Target, a polymerase nucleotidyl transferase domain-containing protein: MVKKTINKKVLNQILHFSNLLKEEGISYDKLILFGSFAKGTNHKYSDIDLCVVSKIFDKDYQGWFDRLWRIKSKEDIDINPMPFTPDDLTNKYYTLASEIRKTGIVIQ

Starting nanobody binder, numbered sequentially along the chain: QVQLVESGGGVVQPGRSLRLSCAASGFTGTIYLMGWYRQAPGKQRELVASILIKDSSTNYADSVKGRFTISRDNSKNTMYLQMNSLKPEDTAVYYCATLVLTDDYLTQYWGQGTQVTVSS

Predicted structure:
Amino acid sequence: MVKKTINKKVLNQILHFSNLLKEEGISYDKLILFGSFAKGTNHKYSDIDLCVVSKIFDKDYQGWFDRLWRIKSKEDIDINPMPFTPDDLTNKYYTLASEIRKTGIVIQ
Amino acid sequence: QVQLVESGGGVVQPGRSLRLSCAASGFTGTIYLMGWYRQAPGKQRELVASILIKDSSTNYADSVKGRFTISRDNSKNTMYLQMNSLKPEDTAVYYCATLVLTDDYLTQYWGQGTQVTVSS
Repeated sequence: MVKKTINKKVLNQILHFSNLLKEEGISYDKLILFGSFAKGTNHKYSDIDLCVVSKIFDKDYQGWFDRLWRIKSKEDIDINPMPFTPDDLTNKYYTLASEIRKTGIVIQ
Repeated sequence: QVQLVESGGGVVQPGRSLRLSCAASGFTGTIYLMGWYRQAPGKQRELVASILIKDSSTNYADSVKGRFTISRDNSKNTMYLQMNSLKPEDTAVYYCATLVLTDDYLTQYWGQGTQVTVSS
């Protein structure tokens, strides 16, 4: 049994961000927490690394990256949103994808 | 101590069905999300299906949509994965995982896995 524990405040921020995505009409397949919070190496000022998985990110990746960061910035949310396609997650040459597969926690 | 026990794996021919079960015990707090993951030899683990307990909303990998169904019955702490129309590419170790919510924390737990083999 491998146990990973995150503070409930982190969950609440992710849920708030997910509601903002829905209000913007942004469809996603799942949300995956990764980075320091998923590995348990976070500190008081760590940002929340959140993988947003959706097929819509296949085209205009930079535009979607910019839009997600604009959404988080409007509400002063401490989330670093990272758009991924399902194919990105399975790409063995993508180092960040490998980290997410190994240590990520699916939230939704 | 939290235990997740998977069962229901086996060897079946293509086109047949299996039903996986995951029994959770020994936790405090509330189950927030339950899910099934799988890992084929030489491949990375992938989410197969999940169910959010609050509203029963589900998520499926594209490769299993329409064939697999995740569910939870009245035993409250048991989750199922009904796997219909099995294909050789479904061959993997299937893992149950849960997220358990307490007053202050969300904690992820994993089972040991159950083997599913689909071959002619």

All structures were predicted, and every shift in binding was computed from them rather than measured.

## Variant 1

Binder asparagine 59, in CDR2, was changed to methionine. It had formed a hydrogen bond to the backbone of target Asp29. Computed binding went down, and the starting design remained the parent. The variant could not be placed reliably on the target, possibly because methionine lacks the amide that made this bond.

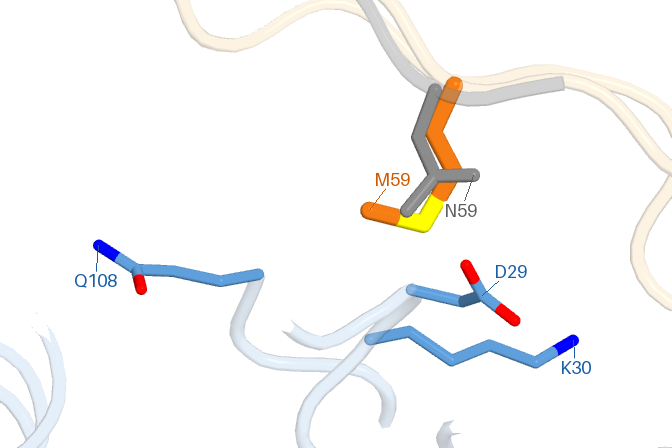
Binder asparagine 59 (gray) to methionine (orange), with target Asp29, Lys30 and Gln108 in blue. Throughout, dashed lines are the polar contacts of just the one model drawn; the description keeps to bonds found in a majority of the models.

## Variant 2

The binder received two changes: tyrosine 32 to phenylalanine in CDR1 and aspartate 103 to glutamate in CDR3. Tyr32 had rested against target Leu11 and Ile107, while Asp103 only grazed target Lys8. The variant scored far below the parent. No dependable complex emerged, and this pair alone could not show which change was responsible.

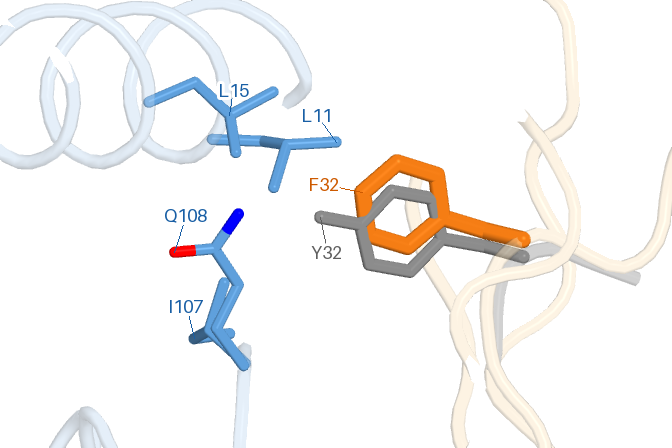
Binder tyrosine 32 to phenylalanine, with target Leu11, Leu15 and Ile107.

## Variant 3

Binder tyrosine 32 was changed to leucine, and leucine 99 to isoleucine. Both had touched target Ile107, with Tyr32 also reaching target Leu11 and Leu99 reaching target Ile105. Predicted binding was weaker, and the binder's placement was uncertain. Both replacements were hydrophobic, which suggested that this nonpolar patch was sensitive to shape as well.

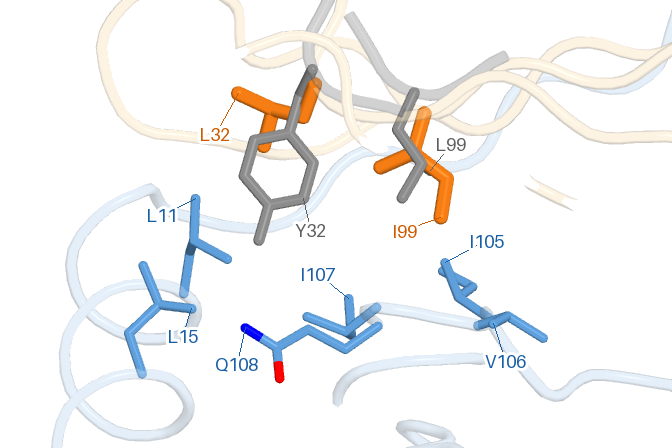
Binder tyrosine 32 to leucine and leucine 99 to isoleucine, overlaid on the parent's pose beside target Leu11, Ile105 and Ile107.

## Variant 4

Binder tyrosine 32, which lay against target Leu11 and Ile107, was changed to phenylalanine alone. Computed binding went down sharply, leaving no trustworthy pose. This change was therefore enough to account for variant 2. Phenylalanine lacks only the hydroxyl, so that polar group apparently mattered, although the parent's contacts showed no hydrogen bond from it to the target.

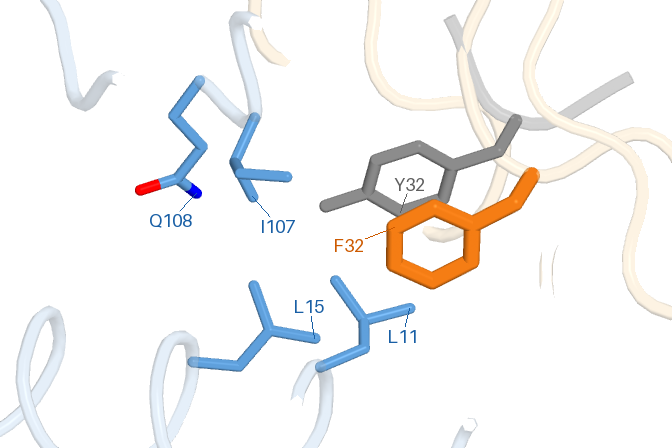
Binder tyrosine 32 to phenylalanine, beside target Leu11, Leu15, Ile107 and Gln108.

## Variant 5

Tyrosine 32 to phenylalanine was next combined with leucine 33 to serine. In the parent, Tyr32 met target Leu11 and Ile107, and Leu33 met target Gln108. The variant scored below the parent and gave no clear binding geometry. Why the loss was milder than with phenylalanine alone remained unexplained.

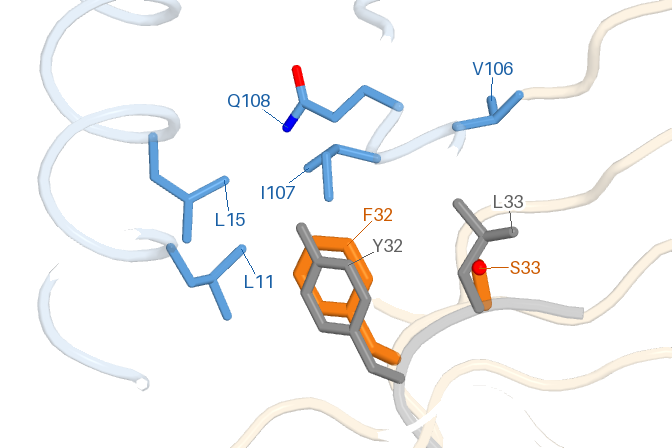
Binder tyrosine 32 to phenylalanine and leucine 33 to serine, with target Leu11, Ile107 and Gln108.

## Variant 6

The binder's glutamine 108, in CDR3, was changed to glutamate. It had shared a backbone hydrogen bond with target Lys4 and leaned on target Ile105. Predicted binding was weaker, with no reliable structure to inspect. The two side chains are nearly the same shape, so the likely cost was a negative charge beside a hydrophobic residue.

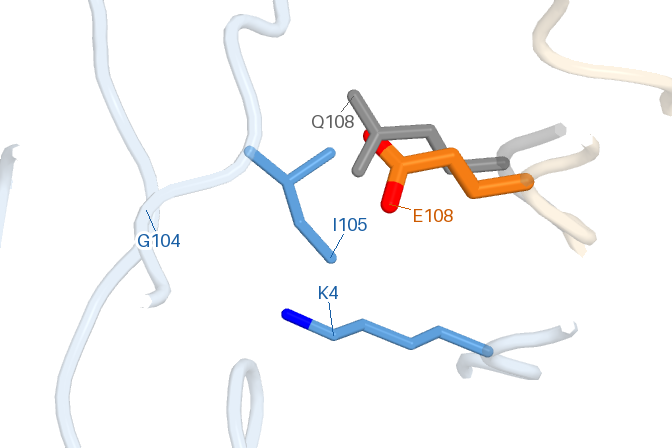
Binder glutamine 108 to glutamate, with target Lys4, Gly104 and Ile105.

## Variant 7

Binder aspartate 103 was changed to glutamate, and aspartate 104 to glycine. The first had brushed target Lys8, and the second had bonded to it backbone to backbone. The pair scored far below the parent, and its pose was unresolved. Glycine can make the same hydrogen bond, but its flexibility may have loosened the loop; the two changes were not tested apart.

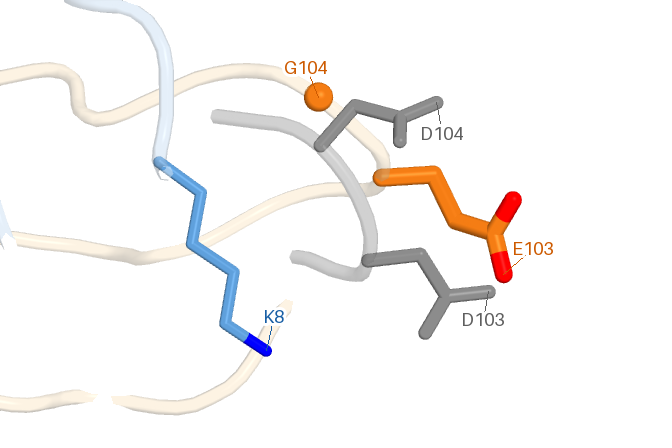
Binder aspartate 103 to glutamate and aspartate 104 to glycine, overlaid on the parent's pose beside target Lys8.

## Variant 8

Binder tyrosine 32, in contact with target Leu11 and Ile107, was changed to tryptophan. Computed binding went up, and this variant became the parent. Trp32 kept the contact with Leu11, reached Leu15 on the target's helix and formed a hydrogen bond to the backbone of Ile107. The indole probably suited this site by offering both a broad hydrophobic face and an NH donor. Tyrosine also carries a donor, whereas phenylalanine and leucine side chains have none.

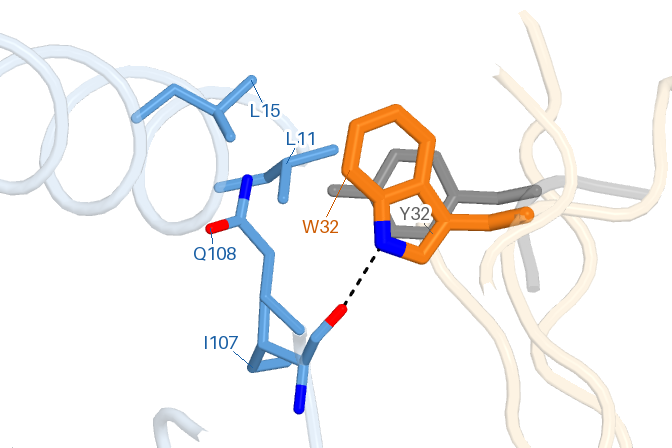
Binder tyrosine 32 to tryptophan, with target Leu11, Leu15 and Ile107.

## Variant 9

In the binder's CDR3, valine 100 was changed to isoleucine and aspartate 104 to glutamate. Val100 had made no consistent target contact, while Asp104 paired with the backbone of target Lys8. The variant scored above the parent, and both changes were carried forward. Glu104 kept the backbone bond, Ile100 gained no lasting contact, and target Met1 now met binder Trp110 instead of Tyr109. These contacts did not clearly explain the gain, and neither change could be credited alone.

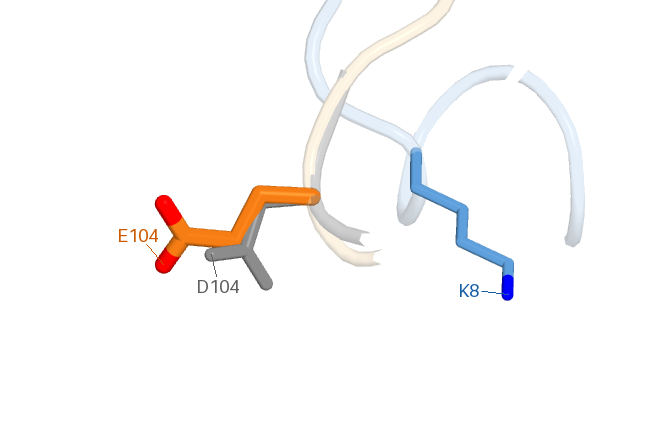
Binder aspartate 104 to glutamate, with target Lys8.

## Variant 10

Binder leucine 33 was changed to valine, and tyrosine 105 to asparagine. They had lain against target Gln108 and Thr5, respectively. Predicted binding was weaker, so the parent was kept. Val33 lost Gln108 and only skimmed target Val106 and Ile107, while Asn105 still met Thr5. Binder Trp110 also lost target Met1. Valine may have been too short to fill its site, though either change could have contributed.

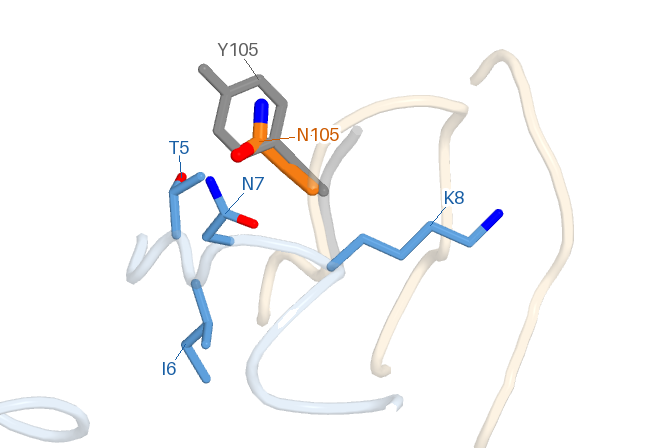
Binder tyrosine 105 to asparagine, with target Thr5, Ile6, Asn7 and Lys8.

## Variant 11

Binder tyrosine 109, which rested on target Lys3, was changed to threonine. Computed binding was essentially unchanged, and the change was not kept. Thr109 scarcely reached Lys3, but binder Arg45 gained contact with target Met1, and binder Asp62 came near the similarly charged target Asp87. Either the ring contributed little, or these shifts offset one another.

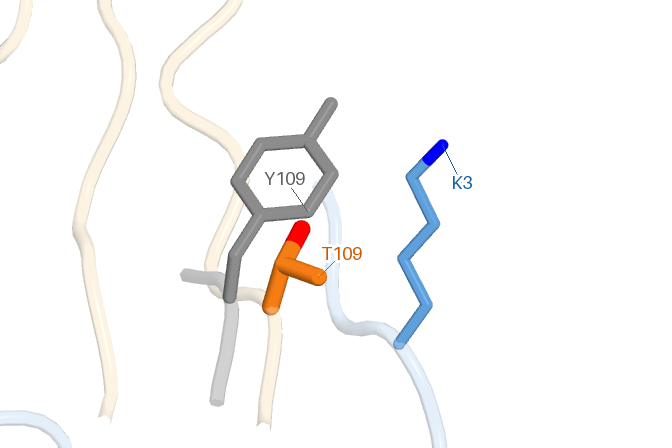
Binder tyrosine 109 to threonine, with target Lys3.

## Variant 12

Binder leucine 101 was changed to tryptophan. This CDR3 residue had nestled against Lys8 and Leu11 on the target's helix. Computed binding went down steeply, and no convincing complex was predicted. The indole was probably too bulky for a space that leucine fitted, particularly with binder Trp32 also touching Leu11.

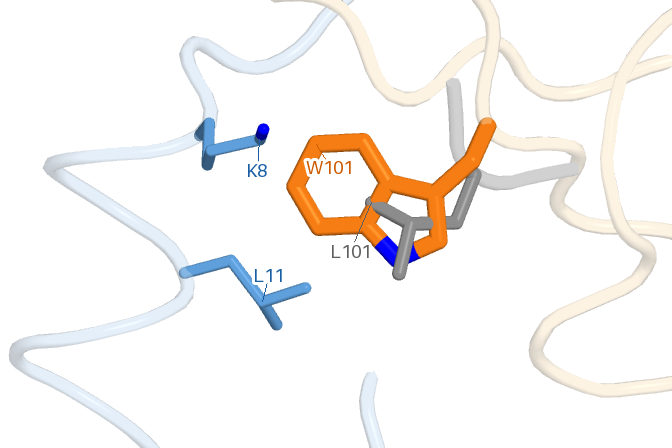
Binder leucine 101 to tryptophan, with target Lys8 and Leu11.

## Variant 13

Binder leucine 99 was changed to isoleucine, and tyrosine 105 to leucine. Leu99 had contacted target Ile105 and Ile107, and Tyr105 had contacted target Thr5. Predicted binding was much weaker, with the binder's position left in doubt. Both variants containing Ile99 had lost ground, suggesting that branching near the backbone fitted poorly there, but neither isolated that change.

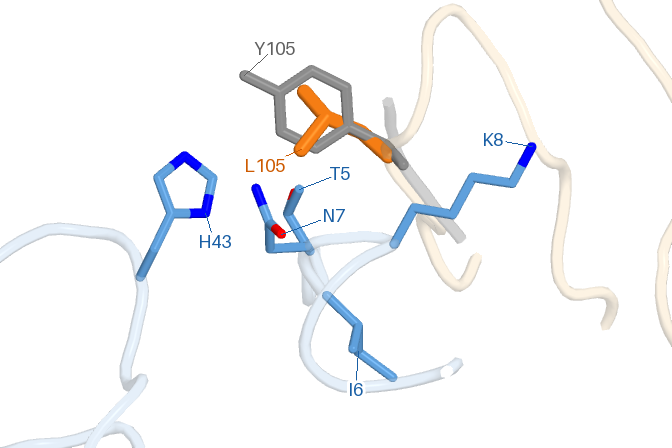
Binder tyrosine 105 to leucine, with target Thr5, Asn7 and His43.

## Variant 14

Binder lysine 54, a CDR2 residue without persistent target contact, was changed to serine. The variant scored above the parent and replaced it. Ser54 likewise made no regular contact, so the contacts offered no explanation. Removing a positive charge might have eased long-range repulsion from this lysine-rich target.

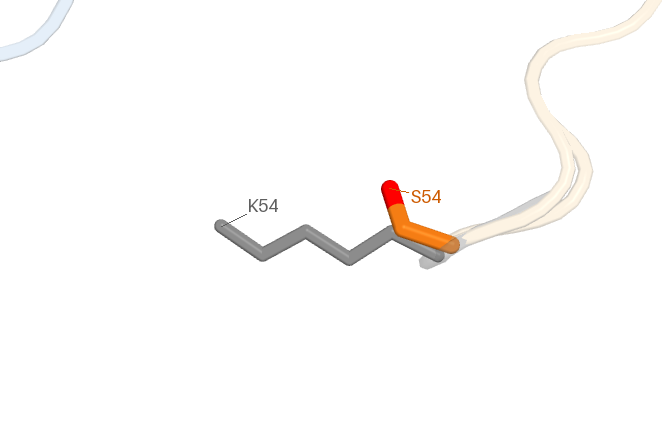
Binder lysine 54 to serine, with no target residue near enough to be drawn.

## Variant 15

Binder aspartate 103, which lightly touched target Lys8, was changed to tryptophan. Computed binding went down, and the parent stayed. Trp103 made equally marginal contact with Lys8. The change may have given up a weak charge attraction while leaving a large hydrophobic ring exposed.

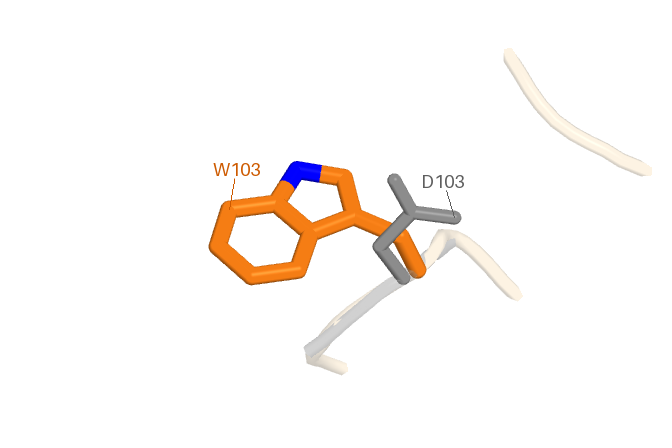
Binder aspartate 103 to tryptophan, with no target residue near enough to be drawn.

## Variant 16

Binder tryptophan 32 was changed to serine. It had covered target Leu11 and Leu15 and bonded to the backbone of target Ile107. Predicted binding was far weaker, and the variant could not be positioned with confidence. Serine has a hydroxyl but was presumably too small to span this site, so a donor without a large ring appeared insufficient.

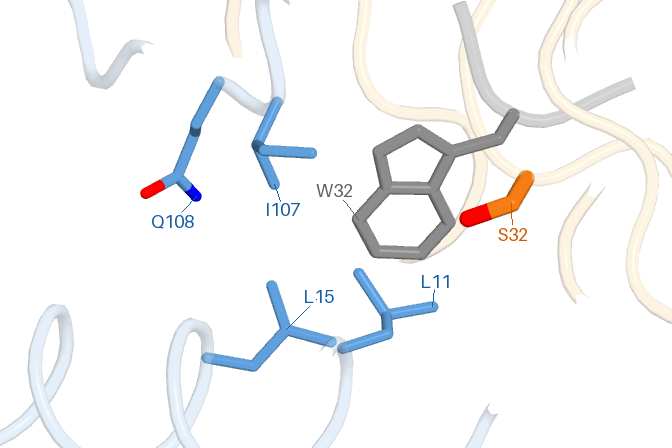
Binder tryptophan 32 to serine, with target Leu11, Leu15 and Ile107.

## The final design

Variant 14 was the best overall and scored far above the starting design. It carried tyrosine 32 to tryptophan, lysine 54 to serine, valine 100 to isoleucine and aspartate 104 to glutamate.

Final sequence: QVQLVESGGGVVQPGRSLRLSCAASGFTGTIWLMGWYRQAPGKQRELVASILISDSSTNYADSVKGRFTISRDNSKNTMYLQMNSLKPEDTAVYYCATLILTDEYLTQYWGQGTQVTVSS

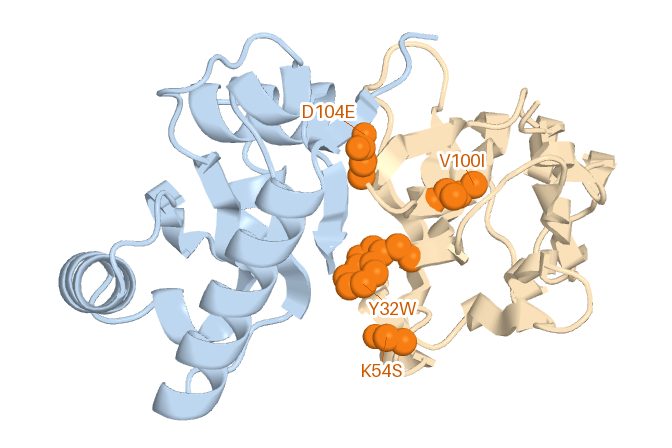
The final complex, with the target pale blue, the binder pale orange and the side chains that differ from the start as orange spheres.

In this confidently predicted interface, binder Glu104, Leu106 and Gln108 formed backbone hydrogen bonds with target Lys8, Ile6 and Lys4, respectively. Binder Trp32, Leu99, Leu101 and Leu106 covered a hydrophobic surface made of target Ile6, Leu11, Leu15, Ile105 and Ile107. Further hydrogen bonds joined binder Asn59 to target Asp29 and Lys30, and the binder's framework Gln44 to target Ser98 and Arg101.

Most clearly, the predictions favored a large aromatic side chain with a hydrogen bond donor at binder position 32, with tryptophan the best of those tried. They also favored leucine at 101, neutral amides at 59 and 108, aspartate over tryptophan at 103, and serine over lysine at 54. Support for leucines at 33 and 99, and for Ile100 with Glu104, came only from paired changes, while position 109 tolerated a smaller residue. The changes to avoid, by these predictions, were loss of the ring or donor at 32, methionine at 59, tryptophan's bulk at 101 or 103, a negative charge at 108 and, less certainly, glycine at 104.